# Mutating a nanobody against a LysR-type helix-turn-helix protein

The target is an HTH LysR-type domain-containing protein from a Clostridiales bacterium, and the sequence used may represent a single domain.

Target sequence: MYTKVRVTLRNDDCEHEGHGFGRGIELLLAGVERHGSLNRAAKEMGMAYSKAWRIIKQAEEEFHIELLSRDGPHGSTLTEEGRVLFGRYVEMLHAAEQGALAVFDKYYKDIR

The binder is a nanobody of 112 residues.

Starting design: EVQLVESGGGLVQAGGSLRLSCVASGITGLFHEQAWYRQPPGNERDWVATIYIFVIFYADSVKGRFTVSRDNAKNTLYLQMNSLEPEDTATYYCWDDLYDIWGQGTLVTVSS

Folding the sequences together gives this model.
Amino acid sequence: MYTKVRVTLRNDDCEHEGHGFGRGIELLLAGVERHGSLNRAAKEMGMAYSKAWRIIKQAEEEFHIELLSRDGPHGSTLTEEGRVLFGRYVEMLHAAEQGALAVFDKYYKDIR
Amino acid sequence: EVQLVESGGGLVQAGGSLRLSCVASGITGLFHEQAWYRQPPGNERDWVATIYIFVIFYADSVKGRFTVSRDNAKNTLYLQMNSLEPEDTATYYCWDDLYDIWGQGTLVTVSS
Repeated sequence: MYTKVRVTLRNDDCEHEGHGFGRGIELLLAGVERHGSLNRAAKEMGMAYSKAWRIIKQAEEEFHIELLSRDGPHGSTLTEEGRVLFGRYVEMLHAAEQGALAVFDKYYKDIR
Repeated sequence: EVQLVESGGGLVQAGGSLRLSCVASGITGLFHEQAWYRQPPGNERDWVATIYIFVIFYADSVKGRFTVSRDNAKNTLYLQMNSLEPEDTATYYCWDDLYDIWGQGTLVTVSS
């Protein structure tokens, strides 16, 4: 038995559209940080590049920031705003996981 | 193929410092989520710290005393341990999430 947590950030002024900042964007940005390329990040996830680009652009519109910048002809990098948002998201996810584990251990530690 | 090798353990007096290294080999140019764990004699393996991309988390018991860093050019993860206490005595392991592999460990003994 185990527990799994999902966190999604939403902007209040995007009431009926967008998917926020969640697992998909987390993995894409992590892949860009590893590869310097959104195309390679998308490929690592089994995702078409056009879909990855659309997901990133939708989040950029929702949060009114740029997440990626073009790094000349060689790929993409996270912007400073993108790194800040990614870091905050990962901190929230970690805090949520620790909270869930504390409650999980209270009831299920003897089953583990 | 992929291997993690810890080093830098030894005997140190309480209040002292040590720096552990974890060298990764066979990894193709990319880092993932990596962590330090420790196993005190006769006890379970405990989480110490995690690095995910540029985000770092610490267990409460080591926060402020231990620092994680990584040298991507050398594929090396570091654990700087300051203000060591006898309770820090353990075999220290590094772990890589992508390959789900552990190093063989390096023993740290903190004497009074």

Every structure and outcome described here comes from computation, and none has been measured. Residues are numbered sequentially along each chain, without an antibody numbering scheme.

The site is mainly helical. One stretch of the target presents Glu26, Ala30, Glu33 and Arg34, and another presents Arg83, Phe86, Val90, Glu91 and His94. The starting nanobody meets them chiefly through its CDR2 loop, where Tyr52, Ile53, Phe54 and Val55 gather around the target's Phe86 and Phe57 lies further along the helix. Framework Trp47 rests on the target's His94. A script chooses the mutations, and each design is compared with the best so far, called the working design.

## Glutamine in place of Phe54

In the presence of glutamine in place of the binder's Phe54, predicted binding appears greatly diminished. The original ring lies against the target's Glu33, Arg83 and Phe86, whereas the variant cannot be placed reliably on the target. A flexible, polar amide is probably a poor substitute for a flat ring against Phe86 and the carbon stems of the charged residues. Phe54 stays.

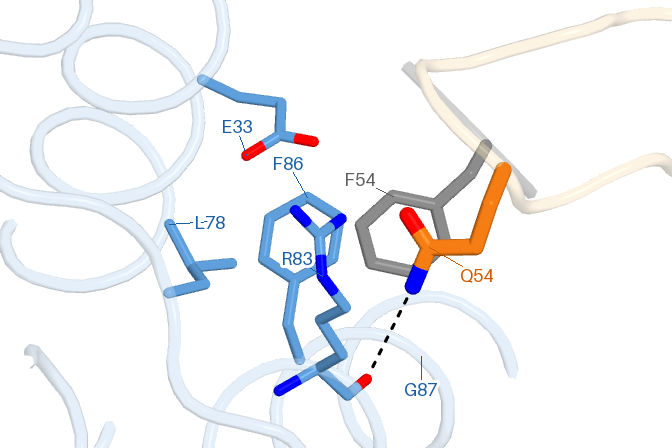
Glutamine in place of Phe54 near target Glu33, Arg83 and Phe86, with the old side chain gray, the new one orange and the target blue. Each close-up shows one of several predicted models, with close polar atoms joined by dashes; only those that persist from model to model count as bonds in the text.

## Phenylalanine, tryptophan and valine in place of Tyr52, Phe54 and Phe57

With phenylalanine in place of Tyr52, tryptophan in place of Phe54 and valine in place of Phe57, the nanobody's predicted engagement fades sharply. No dependable pose emerges. The mutations remove the hydroxyl available to hydrogen-bond with the target's Glu26, enlarge the ring beside its Phe86 and shorten the side chain facing its His94. Their effects cannot be separated, and none is kept.

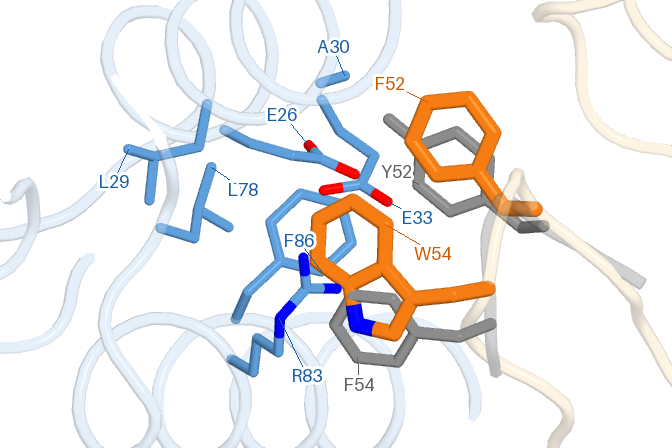
Phenylalanine in place of Tyr52 and tryptophan in place of Phe54, near target Glu26, Glu33 and Phe86.

## Tyrosine in place of Phe57

For tyrosine in place of Phe57, predicted affinity declines steeply from the working design. The binder's phenylalanine contacts the target's Val90, Glu91 and His94, and adding one hydroxyl leaves the complex without a well-defined arrangement. The site may lack room for the longer side chain or a partner for its polar tip. The mutation is discarded.

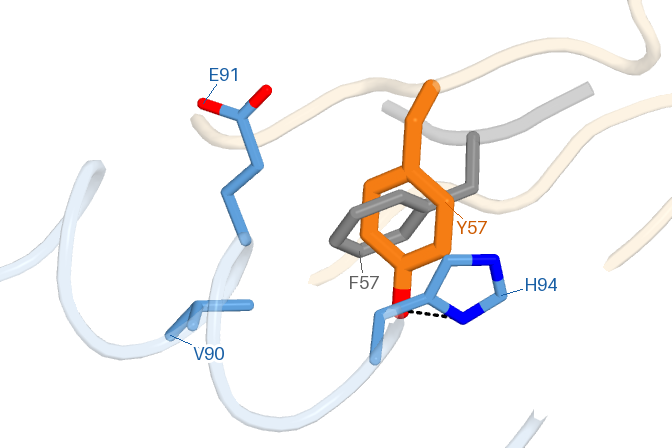
Tyrosine in place of Phe57, near target Val90, Glu91 and His94.

## Histidine, tyrosine and arginine in place of Tyr52, Phe54 and Phe57

The computed effect of histidine in place of Tyr52, tyrosine in place of Phe54 and arginine in place of Phe57 is strongly negative. The binding mode becomes uncertain. All three binder positions gain polarity, which plausibly suits the target's greasy Phe86 and Val90 poorly, though no one mutation can be blamed. The starting design stands.

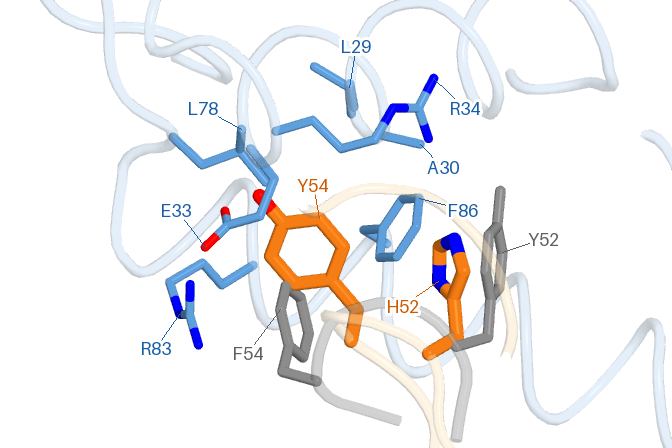
Histidine in place of Tyr52 and tyrosine in place of Phe54, overlaid on the earlier pose near target Ala30, Glu33 and Phe86.

## Valine, proline and histidine in place of Leu30, Phe54 and Phe57

The design with valine in place of Leu30, proline in place of Phe54 and histidine in place of Phe57 is expected to lose much affinity. It has no credible docked position. Leu30, in CDR1, only grazes the target's Arg34, so the two well-packed CDR2 residues are the likelier source of the loss. Proline could also distort that loop. The set is dropped.

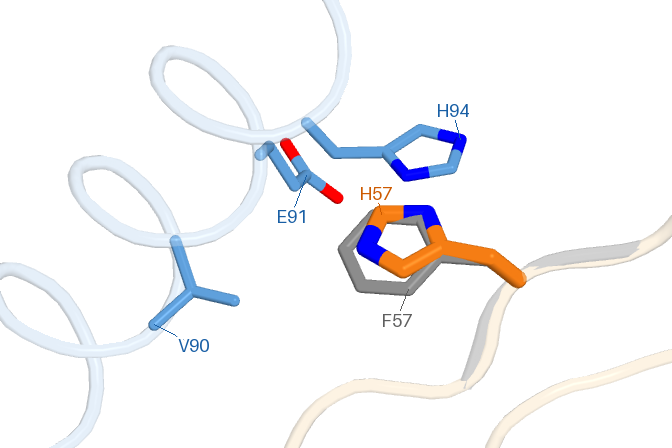
Histidine in place of Phe57, overlaid on the earlier pose near target Val90, Glu91 and His94.

## Valine in place of Phe31

Checked computationally, valine in place of Phe31 looks like an upgrade. The large CDR1 ring merely brushes the target's Arg34, while valine settles against both Ala30 and Arg34. The binder's Leu30 also gains contact with the target's Met45, suggesting that the smaller side chain lets the loop sit closer. The shift brings the binder's Glu33 near the target's Glu97, a potentially repulsive pairing. This becomes the working design.

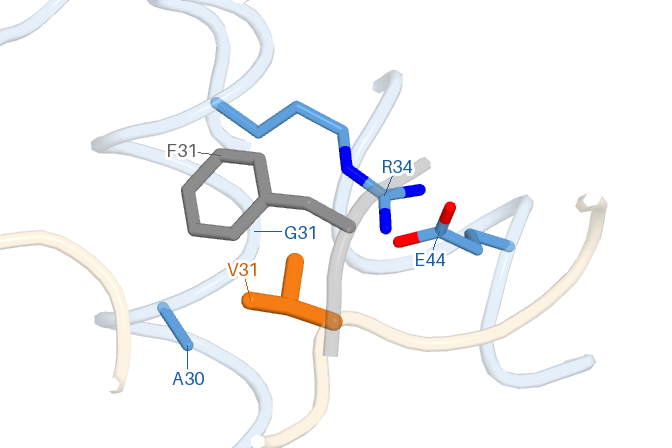
Valine in place of Phe31, with the old binder overlaid on the new pose, near target Ala30 and Arg34.

## Glutamine in place of Leu30

With glutamine in place of Leu30, modelled binding appears diminished. Leucine lies against the target's Glu44 and Met45, but glutamine makes only glancing contact with these, Leu27 and Arg34. A hydrogen bond from the backbone of the binder's Gly29 to the target's Arg34 also disappears. In this arrangement of CDR1, an apolar side chain seems to hold the loop better, and Leu30 remains.

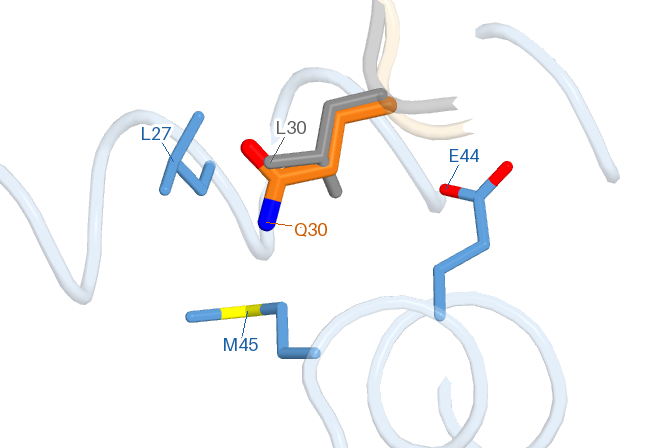
Glutamine in place of Leu30, near target Leu27, Glu44 and Met45.

## Isoleucine in place of Val55

With isoleucine in place of Val55, predicted engagement fades. Valine touches the target's Phe86 and Val90, whereas isoleucine trades Phe86 for Gly87. In CDR1, Gly29 loses its hydrogen bond to the target's Arg34, and Leu30 leaves the target's Met45. One extra carbon in a snug position may be enough to displace the nanobody. Valine is retained.

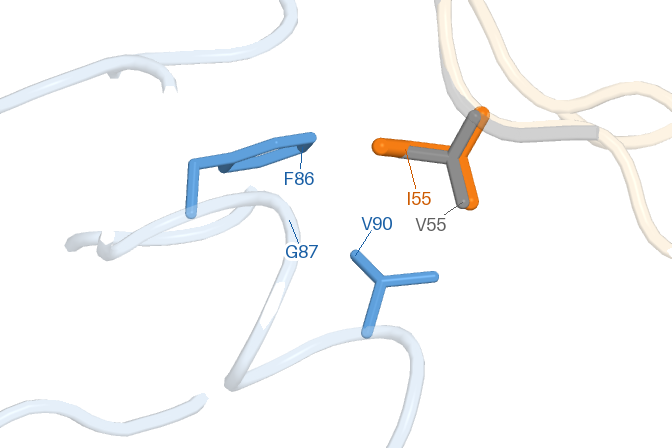
Isoleucine in place of Val55, near target Phe86, Gly87 and Val90.

## Leucine in place of His32

For leucine in place of His32, computed affinity falls far below that of the working design. The binder's histidine has no stable target contact, and leucine only skims the target's Arg34. Its neighbor Leu30 moves from the target's Glu44 and Met45 to Arg34, and the Gly29 hydrogen bond is lost. Position 32 thus seems to influence how the loop sits. The mutation is set aside.

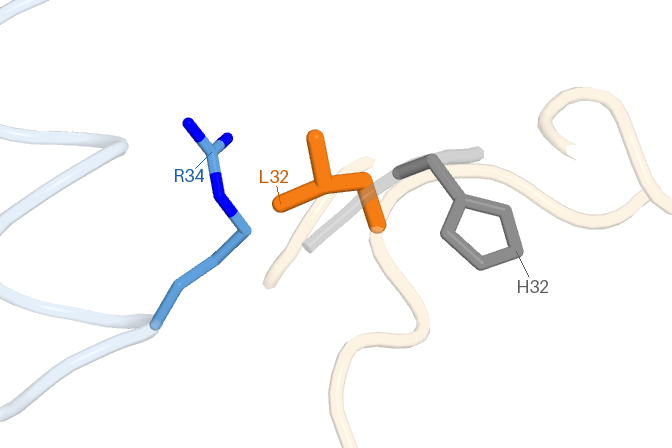
Leucine in place of His32, with the old binder overlaid on the new pose, near target Arg34.

## Glutamate in place of Phe54

The predicted effect of glutamate in place of Phe54 is severely negative. In the working design the ring contacts the target's Glu33, Leu78, Arg83 and Phe86, while the variant finds no trustworthy pose. A carboxylate could in principle pair with Arg83, but it would also sit near Glu33 and sacrifice the apolar packing. Phe54 is kept.

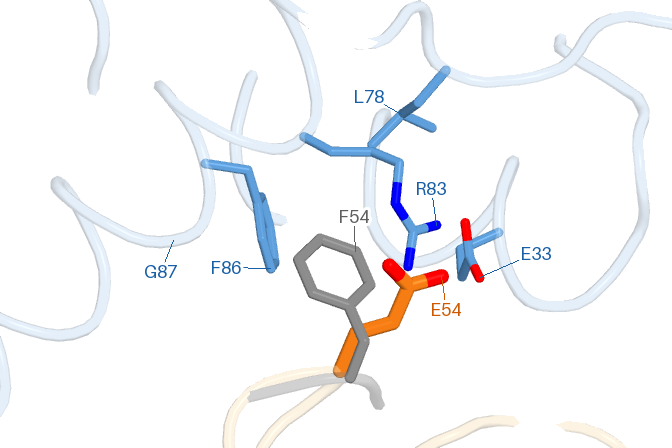
Glutamate in place of Phe54, overlaid on the earlier pose near target Glu33, Leu78, Arg83 and Phe86.

## Glutamine, leucine and arginine in place of Leu30, His32 and Glu33

The design with glutamine in place of Leu30, leucine in place of His32 and arginine in place of the binder's Glu33 is expected to gain affinity. Arg33 replaces the like-charge pairing with a salt bridge to the target's Glu97 and also lies against its Leu93. Leu32 now meets the target's Leu27, and Gln30 keeps contact with the target's Glu44, although Val31 leaves Ala30 and Arg34.

In CDR3, Asp97 and Asp100 form salt bridges with the target's Arg23 and Lys4, respectively, with Asp97 also coming close to its like-charged Glu26. The mutations at 30 and 32 each lower predicted binding alone, so their effects evidently depend on context. The charge reversal is an attractive explanation, but it is not tested alone. All three enter the working design.

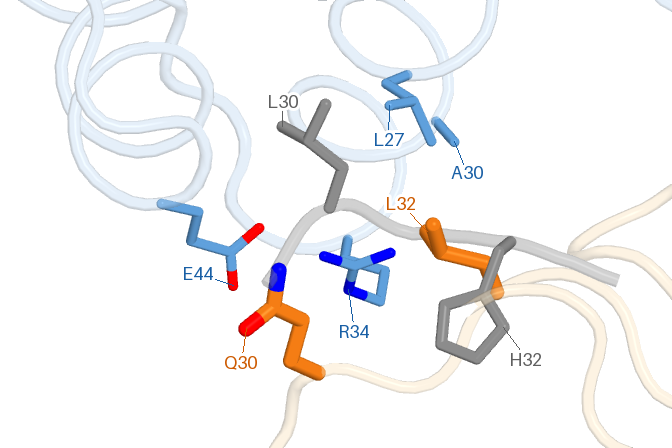
Glutamine in place of Leu30 and leucine in place of His32, with the old binder overlaid on the new pose, near target Leu27 and Glu44.

## Leucine, asparagine and serine in place of Tyr52, Ile53 and Phe57

In the models, leucine in place of Tyr52, asparagine in place of Ile53 and serine in place of Phe57 together look like a major downgrade. The nanobody no longer docks convincingly. It gives up the tyrosine that bonds to the target's Glu26, the isoleucine covering Ala30, Glu33 and Phe86, and the ring against Val90 and His94. Lost apolar surface is a plausible shared cause. None is carried forward.

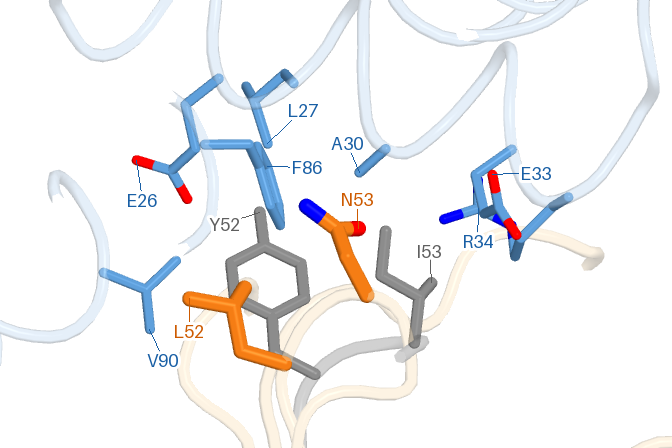
Leucine in place of Tyr52 and asparagine in place of Ile53, overlaid on the earlier pose near target Glu26, Ala30 and Phe86.

## Leucine in place of Phe57

In the presence of leucine in place of Phe57, predicted binding appears enhanced. The ring at this stage touches the target's Val90 and His94, while leucine rests on Glu91 and His94. That exchange does not by itself explain the gain. Together with the tyrosine result, it suggests that a moderately sized apolar side chain fits this surface best. Leu57 joins the working design.

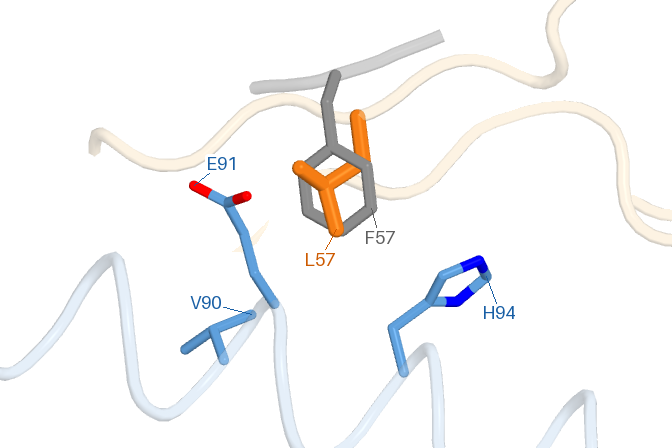
Leucine in place of Phe57, near target Val90, Glu91 and His94.

## Lysine in place of Arg33

With lysine in place of Arg33, modelled engagement weakens. Lysine keeps the charge but scarcely reaches the target's Glu97, losing the salt bridge and the Leu93 contact. The binder's Gln30, Leu32 and Asp97 also lose their respective partners Glu44, Leu27 and Arg23, though Val55 gains the target's Gly87. Arginine's longer reach and broad guanidinium group probably matter, and it stays.

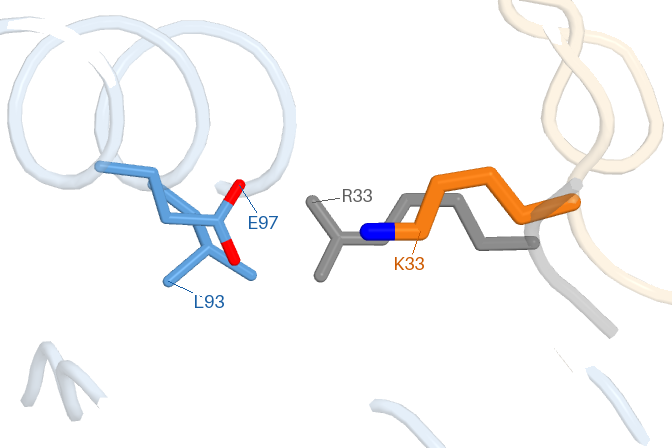
Lysine in place of Arg33, near target Leu93 and Glu97.

## Threonine in place of Phe54

For threonine in place of Phe54, predicted affinity declines. Of the ring's target partners, Glu33, Leu78, Arg83 and Phe86, threonine retains only a faint touch on Glu33. The binder's Ile53 loses the target's Phe86 and gains Arg34, and the salt bridge from Asp100 to the target's Lys4 breaks. Threonine appears too small to fill the space, and Phe54 remains.

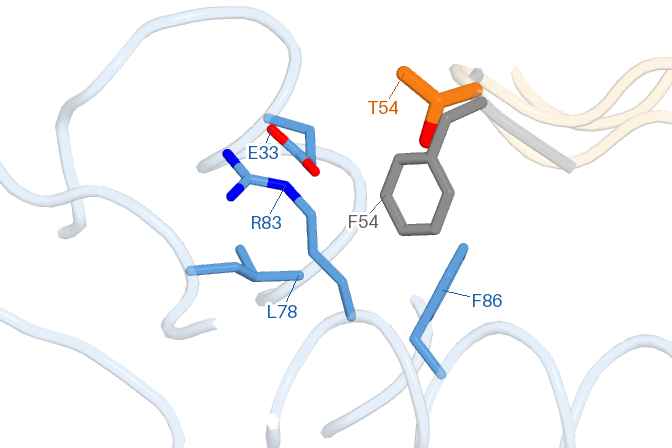
Threonine in place of Phe54, near target Glu33, Leu78, Arg83 and Phe86.

## Tyrosine, isoleucine and tyrosine in place of Gly29, Tyr52 and Leu57

The computed effect of tyrosine in place of Gly29, isoleucine in place of Tyr52 and tyrosine in place of Leu57 is heavily negative. The pose is unresolved. Gly29 has no lasting target contact here, but a bulky replacement could strain CDR1. Isoleucine cannot reproduce the hydrogen bond to the target's Glu26, and tyrosine at 57 is already unfavorable alone in an earlier design. The working design is unchanged.

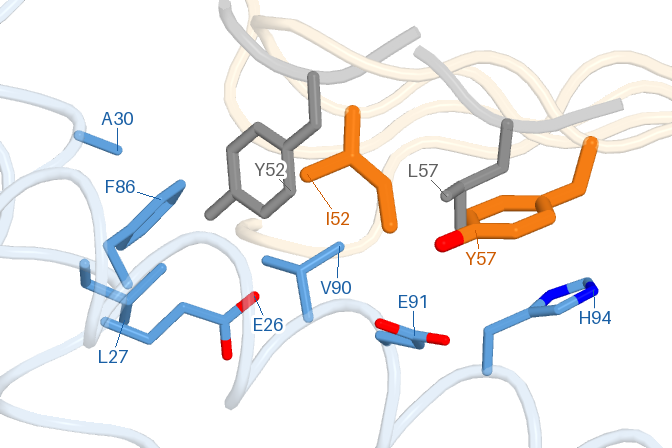
Isoleucine in place of Tyr52 and tyrosine in place of Leu57, near target Glu26, Phe86, Val90 and His94.

## The resulting nanobody

The best design overall carries Gln30, Val31, Leu32, Arg33 and Leu57. It is predicted to bind far better than the starting design, and its interface is modelled with confidence.

Final design: EVQLVESGGGLVQAGGSLRLSCVASGITGQVLRQAWYRQPPGNERDWVATIYIFVILYADSVKGRFTVSRDNAKNTLYLQMNSLEPEDTATYYCWDDLYDIWGQGTLVTVSS

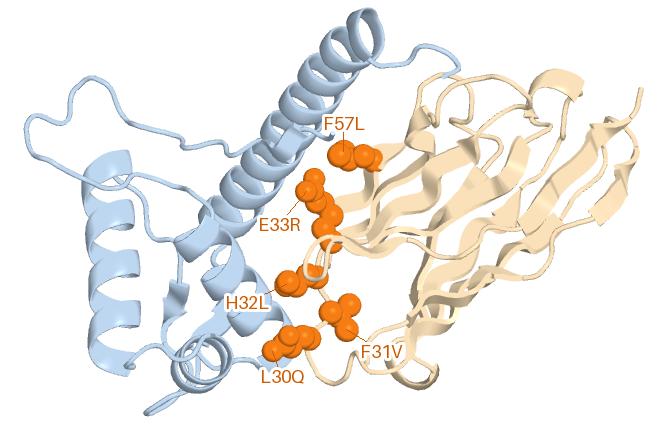
The final complex, with the target pale blue, the binder pale orange and the side chains that differ from the start as orange spheres.

## What the target wants from a binder

The predictions favor an apolar CDR2 surface around the target's Phe86 and Val90. In the binder, position 54 prefers phenylalanine to glutamine, glutamate or threonine, position 55 prefers valine to isoleucine, and position 57 prefers leucine to phenylalanine or tyrosine. Tyr52, with its hydrogen bond to the target's Glu26, and Ile53 also appear worth keeping, although they are only ever mutated in combinations. Trp47 adds packing on the target's His94 and Gln98.

Around this core, the models favor complementary charges: the binder's Arg33 against the target's Glu97, and its Asp97 and Asp100 against Arg23 and Lys4. CDR1 is best treated as a unit, since valine at 31 helps in the starting loop, while Gln30 and Leu32 are favored only when introduced together with Arg33. The changes to avoid, on these predictions, are polar or small residues at 54, extra bulk at 55, tyrosine at 57, lysine for Arg33 and replacement of several CDR2 contacts at once.